The starting design is a 122-residue nanobody modelled against a CDI immunity protein domain-containing protein from Myxococcaceae. Every structure described here, and every gain, loss or lack of change, is a computational estimate rather than a measurement.

Starting design: QVQLVESGGGLVQAGGSLRLSCAASGLISNISMVGWFRQAPGKEREFVAAIFGNGSIDYADSVKGRFTISRDNSKNTQYLQMNSLKPEDTAVYYCAALRFSFSGSSKSTAYWGQGTQVTVSS

Target: MPRLSLVSDRDRLFPVQAFFNAINASEFVDTYRNLLNGIGYGFEGILSCEFPGSLDPWEERFDGVRFSIYEEEVIVDYSVFVRFALTWAQAHVKAWPEDKAELEAILKDLPGYLGL

A model of the two together, with the target as the first chain:
Amino acid sequence: MPRLSLVSDRDRLFPVQAFFNAINASEFVDTYRNLLNGIGYGFEGILSCEFPGSLDPWEERFDGVRFSIYEEEVIVDYSVFVRFALTWAQAHVKAWPEDKAELEAILKDLPGYLGL
Amino acid sequence: QVQLVESGGGLVQAGGSLRLSCAASGLISNISMVGWFRQAPGKEREFVAAIFGNGSIDYADSVKGRFTISRDNSKNTQYLQMNSLKPEDTAVYYCAALRFSFSGSSKSTAYWGQGTQVTVSS
Repeated sequence: MPRLSLVSDRDRLFPVQAFFNAINASEFVDTYRNLLNGIGYGFEGILSCEFPGSLDPWEERFDGVRFSIYEEEVIVDYSVFVRFALTWAQAHVKAWPEDKAELEAILKDLPGYLGL
Repeated sequence: QVQLVESGGGLVQAGGSLRLSCAASGLISNISMVGWFRQAPGKEREFVAAIFGNGSIDYADSVKGRFTISRDNSKNTQYLQMNSLKPEDTAVYYCAALRFSFSGSSKSTAYWGQGTQVTVSS
């Protein structure tokens, strides 16, 4: 897996980068299938990616995708989520070309998708 | 059951060095992150360094160039080499490991160590 470091830890978008970097190669396709179906991931106190559709009734609503790392949290537009997801997918298929067809099937309907 | 045990903390003079170790007592598969966090008295826990599942390494800006994270997979142990220590580095240091779950849920497993005190005297 090629390393990607697009932002520093002080950048507002660092939680997004950290979450995608946490996805190892063997889990990549299955993780993407879940994310693109709106299924988030959470590691209490460390990393999370949350979608509005997974909130409990008592939680404050938000628009977009919420990423957190440590004590830092950011809510980004879906367009930002898509941009990061495509960037990491492109890097993954460079290292693991055998996953290209499955990832393209998962990603094909995303806005701005131009192929891997 | 996985347990993480930190060691290597202690008292050191400013400018000195320490090497922290974090050994896992069980097999951890599908690691998404191994890393170090720290908490100074009266402050929130903060990120220090991590090796992510894709092999990327990140450091907090405050420790870049002074701290080095590494991992010895044969010993199931991760290390934090801390050089040029400053009084501001005084904190309890915690190691952590994350594993993703493959179920259709967003459930995941995080393991934390008990913490080891690092005190840097001026």

Residues are numbered sequentially along each chain, not by an antibody scheme. All three binding loops meet the target. In CDR1, binder Asn30, Ile31 and Ser32 hydrogen-bond to target Glu27, Asn24 and the Ala22 backbone, respectively. In CDR2, binder Phe52 rests against target Ala18, Asn21 and Ala22, while binder Gly53 and Asn54 hydrogen-bond to that same Asn21. In CDR3, binder Leu98 and Phe100 cover a largely hydrophobic patch including target Phe19, Tyr41, Phe43 and Ile46. The framework joins in, with binder Phe37 and Phe47 against target Tyr70.

The first step makes two CDR3 substitutions, Phe102Leu and Ser105Gly, and the design ranks higher. Binder Leu102 keeps the phenylalanine's contact with target Glu27 and also reaches Tyr41. Binder position 105 stays peripheral, grazing target Asn34 and Gly40 instead of Ile39. A better-fitting leucine or a more pliable loop could be responsible, and the step cannot separate them. Both are carried forward.

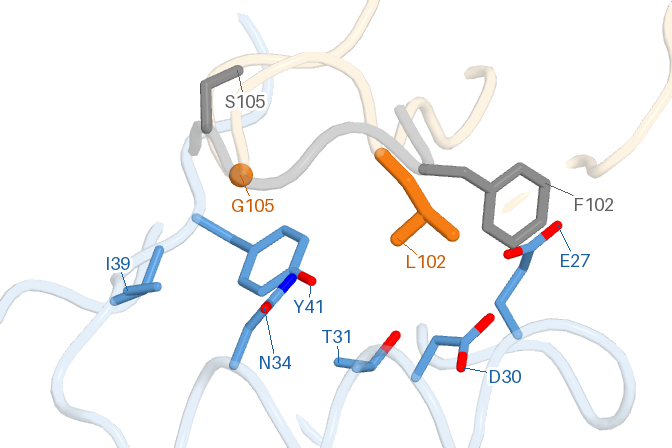
Phe102Leu and Ser105Gly near target Glu27, Asn34, Ile39 and Tyr41, with old side chains gray, new ones orange and target residues blue. The close-ups each come from a single predicted structure, whose polar contacts are dashed; only those that persist from model to model count as bonds in the text.

Next comes Asn30Ser in CDR1, which ranks far lower than the best design so far. Binder Asn30 hydrogen-bonds through its backbone to target Asn24, whereas the serine variant cannot be placed reliably on the target. Serine has the same backbone groups, so the asparagine side chain may help position the loop or reach nearby polar residues.

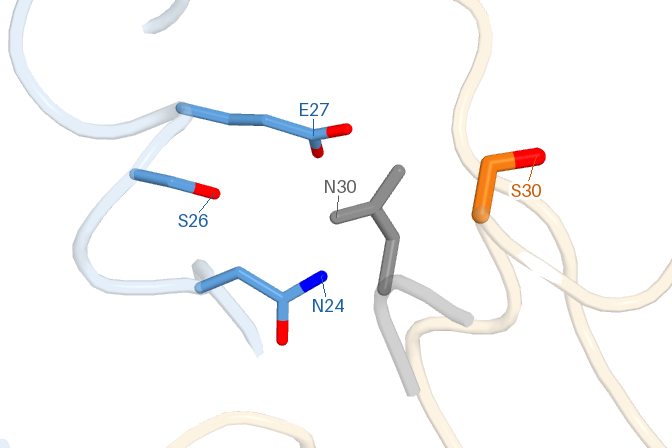
Asn30Ser beside target Asn24, Ser26 and Glu27.

With Phe100Val in CDR3, predicted binding is greatly reduced. The binder's phenylalanine lies against target Tyr41 and Phe43, and with valine no dependable binding arrangement emerges. A short, branched side chain probably cannot span this aromatic patch as a ring does.

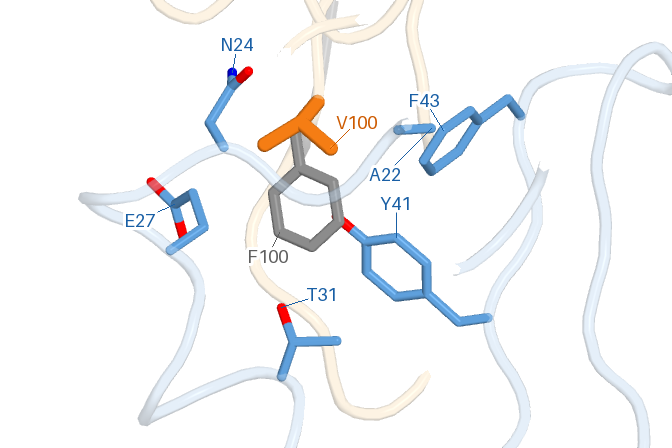
Phe100Val with target Ala22, Tyr41 and Phe43.

Pairing Phe52Asp in CDR2 with Leu102Val in CDR3 gives a design predicted to bind much more weakly. Beforehand, binder Phe52 covers target Ala18, Asn21 and Ala22, and binder Leu102 touches target Glu27 and Tyr41. Afterwards the placement is uncertain. Burying a carboxylate against alanines should be costly, although shortening the leucine may contribute too.

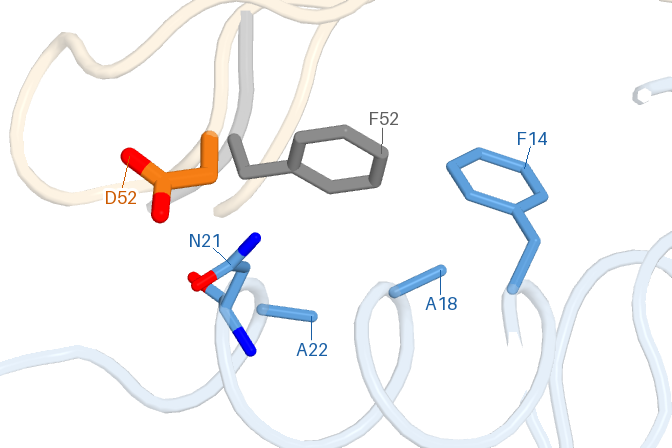
Phe52Asp laid onto the earlier design's pose, near target Phe14, Ala18, Asn21 and Ala22.

Phe52Ile and Asp58Leu, both in CDR2, together rank far lower. They replace the ring on the target's Ala18 to Ala22 stretch and the aspartate beside target Phe14, and the resulting model is too uncertain to read contacts from. Hydrophobic character alone may be insufficient at binder position 52, but losing the aspartate could equally be the cause.

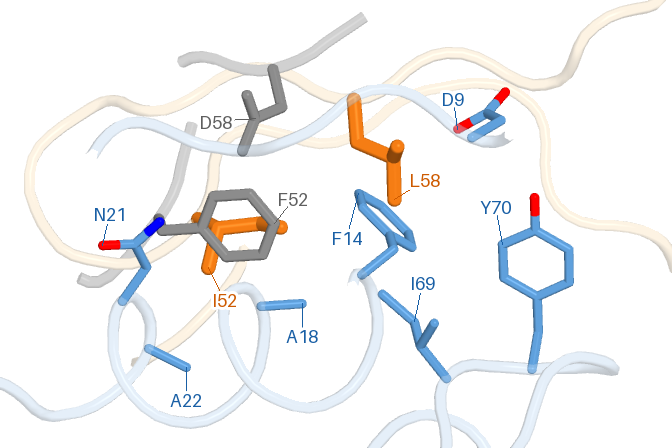
Phe52Ile and Asp58Leu with target Phe14, Ala18, Asn21, Ala22 and Tyr70.

The CDR3 substitution Leu98Lys sharply reduces predicted binding. Binder Leu98 nestles among target Phe43, Ile46 and Leu47, while the lysine variant finds no convincing fit. The likely problem is that a charged amine must shed water to enter this patch, and these nonpolar side chains offer nothing in return.

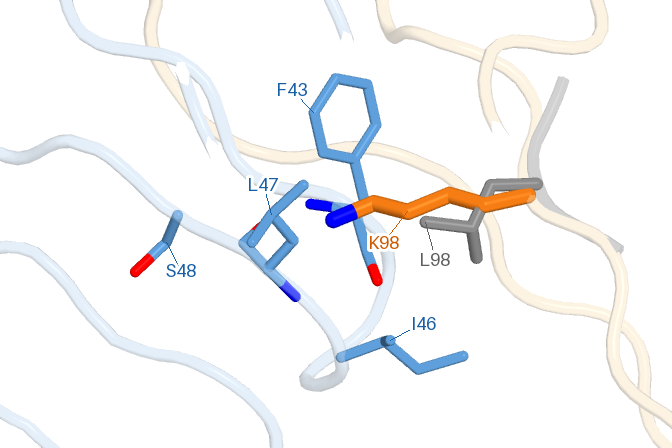
Leu98Lys laid onto the earlier design's pose, beside target Phe43, Ile46 and Leu47.

Phe52Ile returns, now with Ala110Trp in CDR3, and the pair ranks far lower. Binder Phe52 again gives up its ring over target Ala18, Asn21 and Ala22, while binder Ala110, which only brushes target Ile46, becomes very bulky. The new contacts cannot be trusted. Suspicion grows around position 52, though crowding by tryptophan is also plausible.

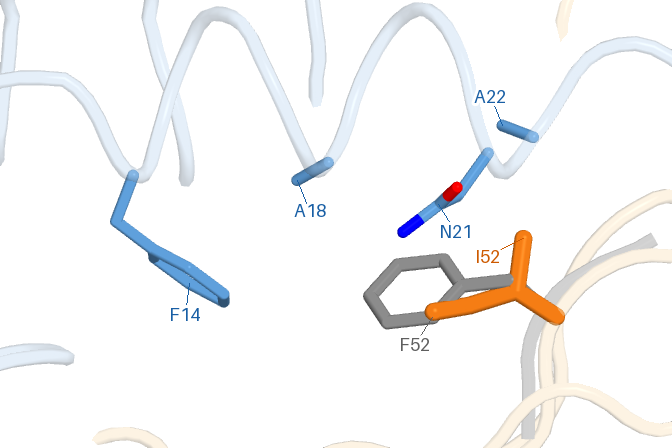
Phe52Ile laid onto the earlier design's pose, near target Phe14, Ala18, Asn21 and Ala22.

Back in CDR1, Ser32Pro is predicted to bind far more weakly. Binder Ser32 sits against target Ala22 and Phe43, and with proline the complex is no longer well defined. Proline removes both the hydroxyl and the backbone NH and restricts backbone rotation, any of which might disturb the loop.

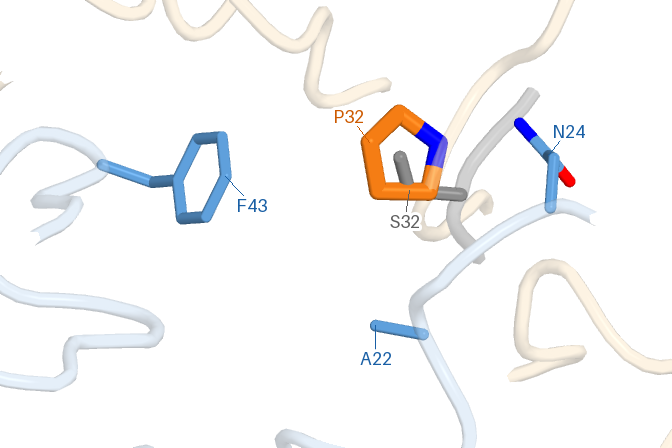
Ser32Pro with target Ala22, Asn24 and Phe43.

Ser56Ala in CDR2 greatly improves predicted binding. Locally little changes, since either residue touches target Asn21. The differences appear in CDR3: binder Ser108 gains a hydrogen bond to the backbone of target Gly42, and binder Ala110 meets target Phe43 as binder Phe100 leaves it. Removing a hydroxyl with no evident partner may let the binder settle better, but the contacts do not fully explain so large an effect. Ala56 joins the best design so far.

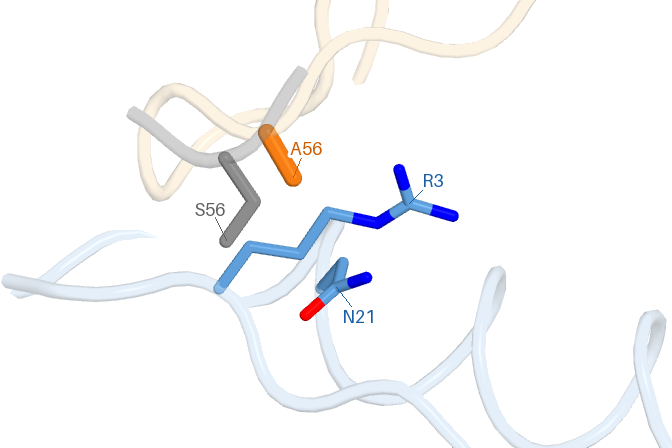
Ser56Ala beside target Arg3 and Asn21.

In the same loop, Gly53Ala ranks higher. The backbone hydrogen bond with target Asn21 survives, and the alanine adds contact with target Ala22 and Asn24. Binder Asn30 also settles against target Asn24. The added methyl group plausibly fills a small gap and steadies the loop, and the substitution is kept.

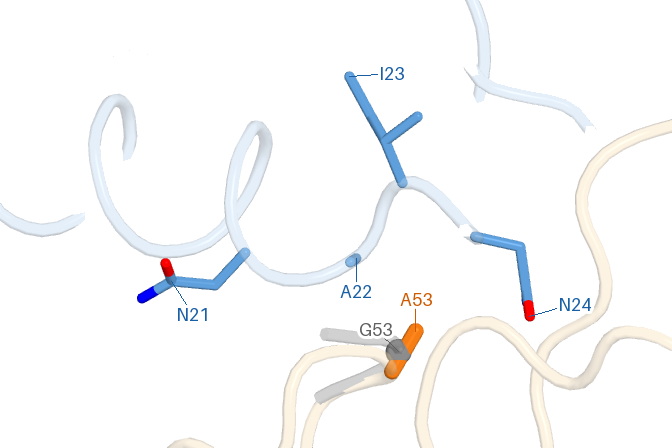
Gly53Ala with target Asn21, Ala22, Ile23 and Asn24.

Ser101Tyr in CDR3 ranks far below the best design so far. The serine only skims target Tyr41, and the tyrosine finds no lasting partner. Elsewhere some contacts form, including binder Leu102 with target Tyr41, but binder Asp58 loses the salt bridge to target Arg10 and the hydrogen bond to target Tyr70 that it has by this stage. Those distant losses may matter, since nothing local explains the drop.

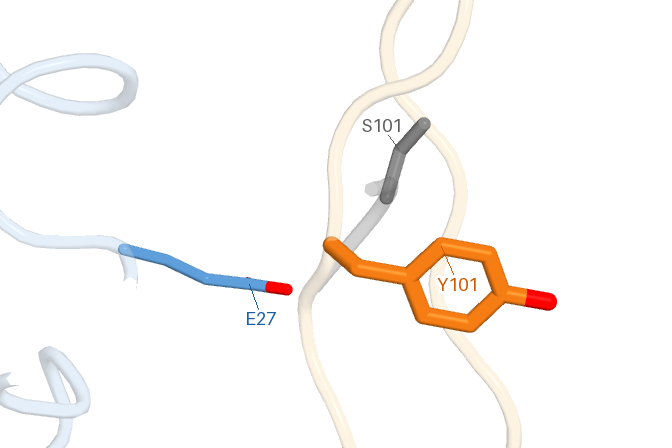
Ser101Tyr with target Glu27.

When the step is Asp58Gly in CDR2, predicted binding falls steeply. The aspartate pairs with target Arg10, hydrogen-bonds to Tyr70 and leans on Phe14, whereas glycine retains only a faint touch on Phe14. Binder Met33 also loses target Ile46 and Tyr70, and new framework contacts evidently do not compensate. This single substitution suggests that the aspartate helps anchor this end of the interface.

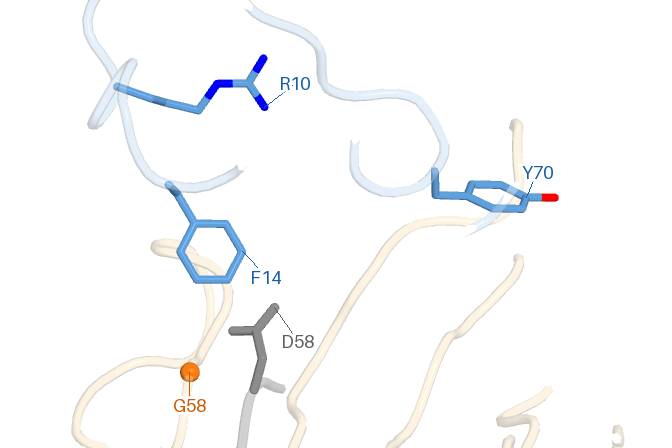
Asp58Gly among target Arg10, Phe14 and Tyr70.

Ile31Ser in CDR1 leaves predicted binding essentially unchanged. Binder Ile31 makes a backbone hydrogen bond to target Asn24, which serine hardly reaches, and binder Asn30 loses its hydrogen bonds to target Ser26 and Glu27. These bonds seem dispensable here, which cautions against using them to explain Asn30Ser. The best design so far keeps Ile31.

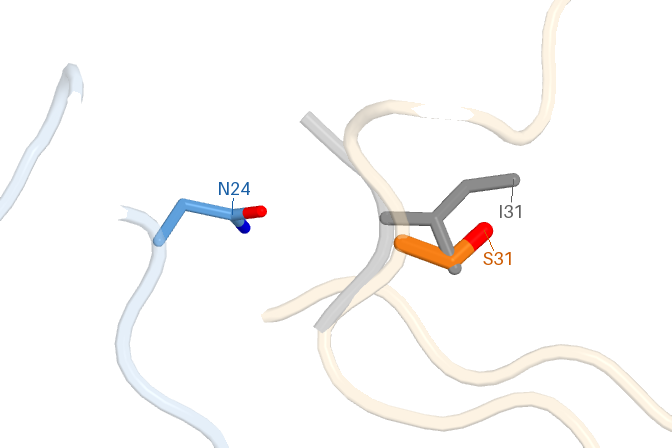
Ile31Ser beside target Asn24.

Combining Phe52Lys with Leu102Asn sends the design far down the ranking. Binder Phe52 now contacts target Ile69 as well as Ala18, Asn21 and Ala22, and binder Leu102 touches target Glu27. The variant has no reliable placement. A charge of either sign probably suits the surface under Phe52 poorly, though each charged replacement arrives with a change at binder position 102.

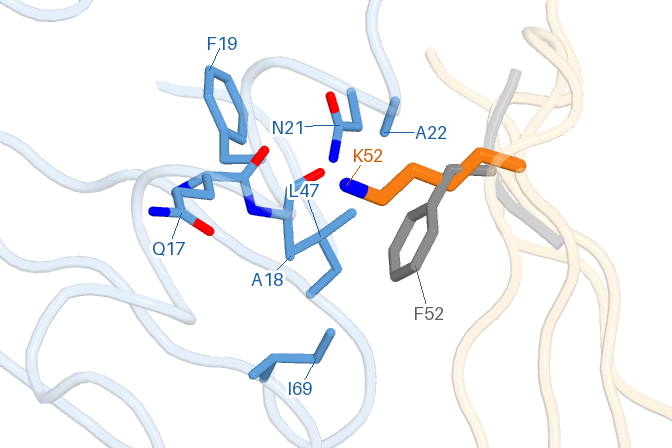
Phe52Lys laid onto the earlier design's pose, near target Ala18, Asn21, Ala22, Leu47 and Ile69.

With Ser32Asn in CDR1 and Ala110Leu in CDR3, the design is predicted to bind more tightly. Binder Asn32 stays against target Ala22 and hydrogen-bonds to its backbone, as serine does in the starting design but not just before this step. Binder Leu110 extends the alanine's contact with target Phe43 to Ile46. Meanwhile binder Phe37 gains target Ile46 as binder Leu98 loses it, and binder Leu102 leaves target Glu27. The restored hydrogen bond, the fuller hydrophobic cover or both could account for the gain. Both substitutions are carried forward.

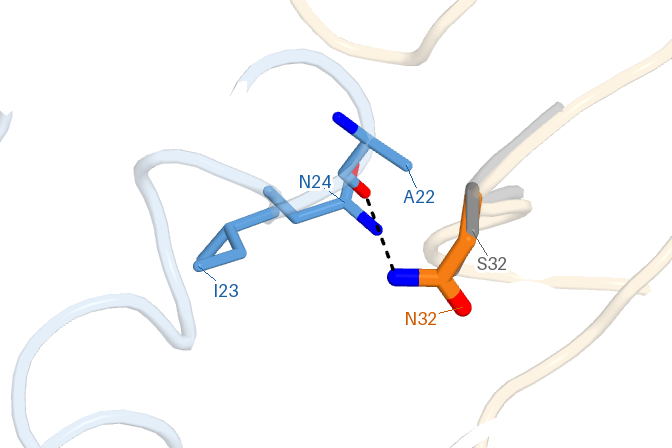
Ser32Asn with target Ala22, Ile23 and Asn24.

Leu110Ile then ranks about the same. Isoleucine touches target Phe43 and Ile46 just as leucine does, suggesting that this site accepts a medium aliphatic side chain wherever it branches. Binder Leu110 stays.

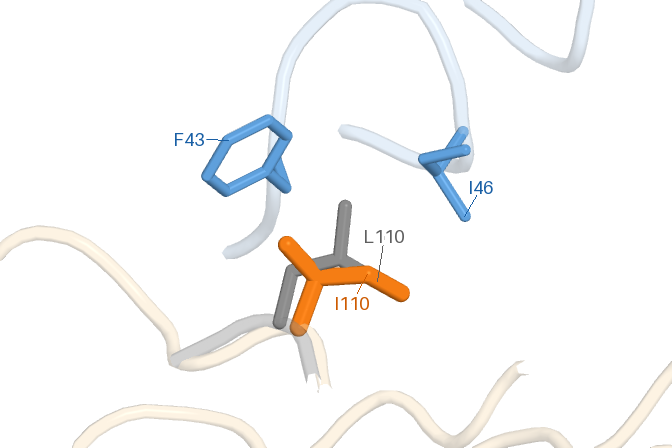
Leu110Ile against target Phe43 and Ile46.

Gly55Glu and Asp58Ile, both in CDR2, greatly reduce predicted binding. Binder Gly55 has a backbone hydrogen bond to target Arg3, while glutamate holds no stable contact. Binder Ile58 touches target Phe14 and Gln17 but cannot replace the aspartate's bonds to target Arg10 and Tyr70. The whole binder shifts, and its Asn30 loses hydrogen bonds to target Asn24, Ser26 and Glu27. Although the aspartate lies near the like-charged target Asp9, its favorable pairings probably outweigh that repulsion. Replacing the glycine may also strain the turn.

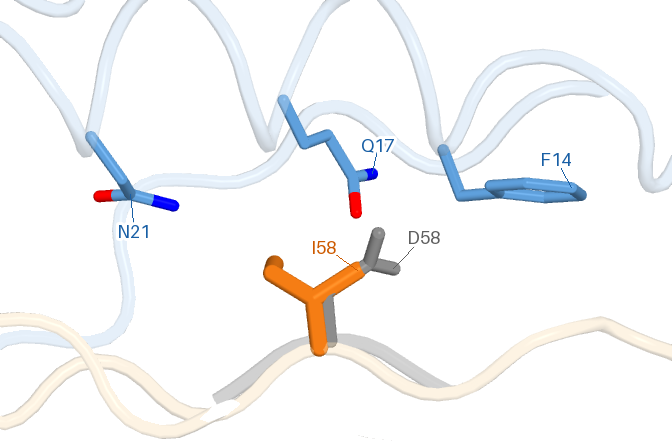
Asp58Ile near target Phe14, Gln17 and Asn21, with the old binder laid onto the new pose.

After Ser101Phe and Gly105Glu in CDR3, predicted binding is about level. Like serine, binder Phe101 only grazes target Tyr41. Binder Glu105 loses the glycine's backbone hydrogen bond with target Gly40, while binder Leu98 gains target Phe43 and binder Leu102 gains target Glu27 and Thr31, perhaps an even trade. Since phenylalanine is tolerated in this setting, bulk alone is an unlikely explanation for Ser101Tyr. Neither substitution is kept.

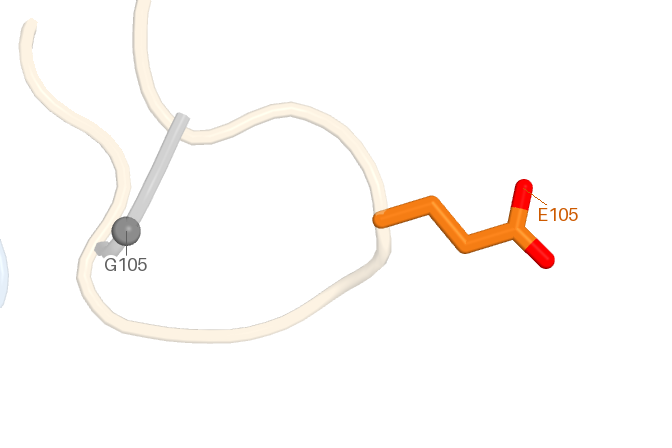
Gly105Glu with the old binder laid onto the new pose and no target residue close enough to draw.

Gly105Asn on its own makes no appreciable difference to the ranking. The backbone bond to target Gly40 again disappears, and asparagine finds no steady partner, while binder Leu98 meets target Gly42 and binder Leu102 meets target Glu27 and Tyr41. This edge of CDR3 appears able to rearrange at little cost. Binder Gly105 is retained.

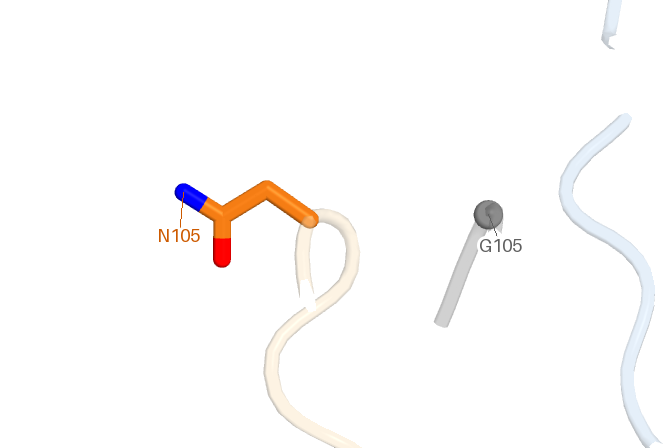
Gly105Asn with the old binder laid onto the new pose and no target residue near enough to show.

The best design overall carries Ser32Asn, Gly53Ala, Ser56Ala, Phe102Leu, Ser105Gly and Ala110Leu. It ranks far higher than the starting design, and its interface is predicted with confidence.

Final design: QVQLVESGGGLVQAGGSLRLSCAASGLISNINMVGWFRQAPGKEREFVAAIFANGAIDYADSVKGRFTISRDNSKNTQYLQMNSLKPEDTAVYYCAALRFSLSGGSKSTLYWGQGTQVTVSS

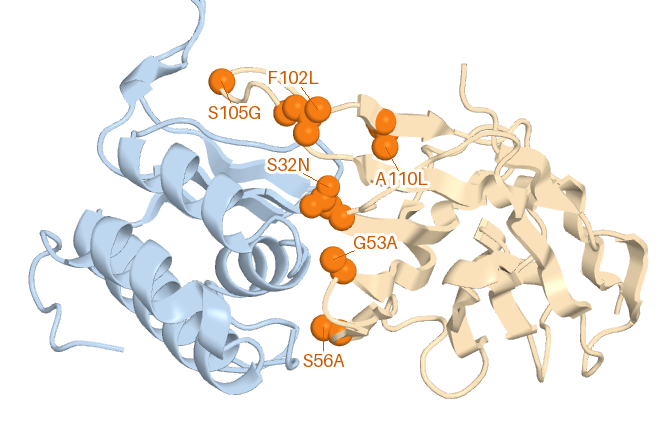
The whole final complex, with the target pale blue, the binder pale orange and side chains that differ from the start as orange spheres.

Against this target, the predictions favor a close fit of CDR2 around target Ala18, Asn21 and Ala22. Alanine at binder positions 53 and 56 has the clearest support, as each improves predicted binding alone, and binder Asn54 supplies hydrogen bonds between them. An aromatic ring at binder position 52 also appears preferred, though it is never changed in isolation. On the polar side, the predictions favor binder Asp58 facing target Arg10 and Tyr70, and binder Asn30 beside target Asn24.

Over the target's hydrophobic patch of Tyr41, Phe43, Ile46 and Leu47, they favor leucine at binder position 98, phenylalanine at 100, and leucine or isoleucine at 110. Binder Leu110 and Asn32 are supported only as a pair, as are Leu102 and Gly105, and positions 31 and 105 allow some latitude. The changes to avoid in the binder, as far as the predictions go, are a charge at 98 or probably 52, a small replacement for the ring at 100, serine at 30, proline at 32, tyrosine at 101, and loss of the aspartate at 58.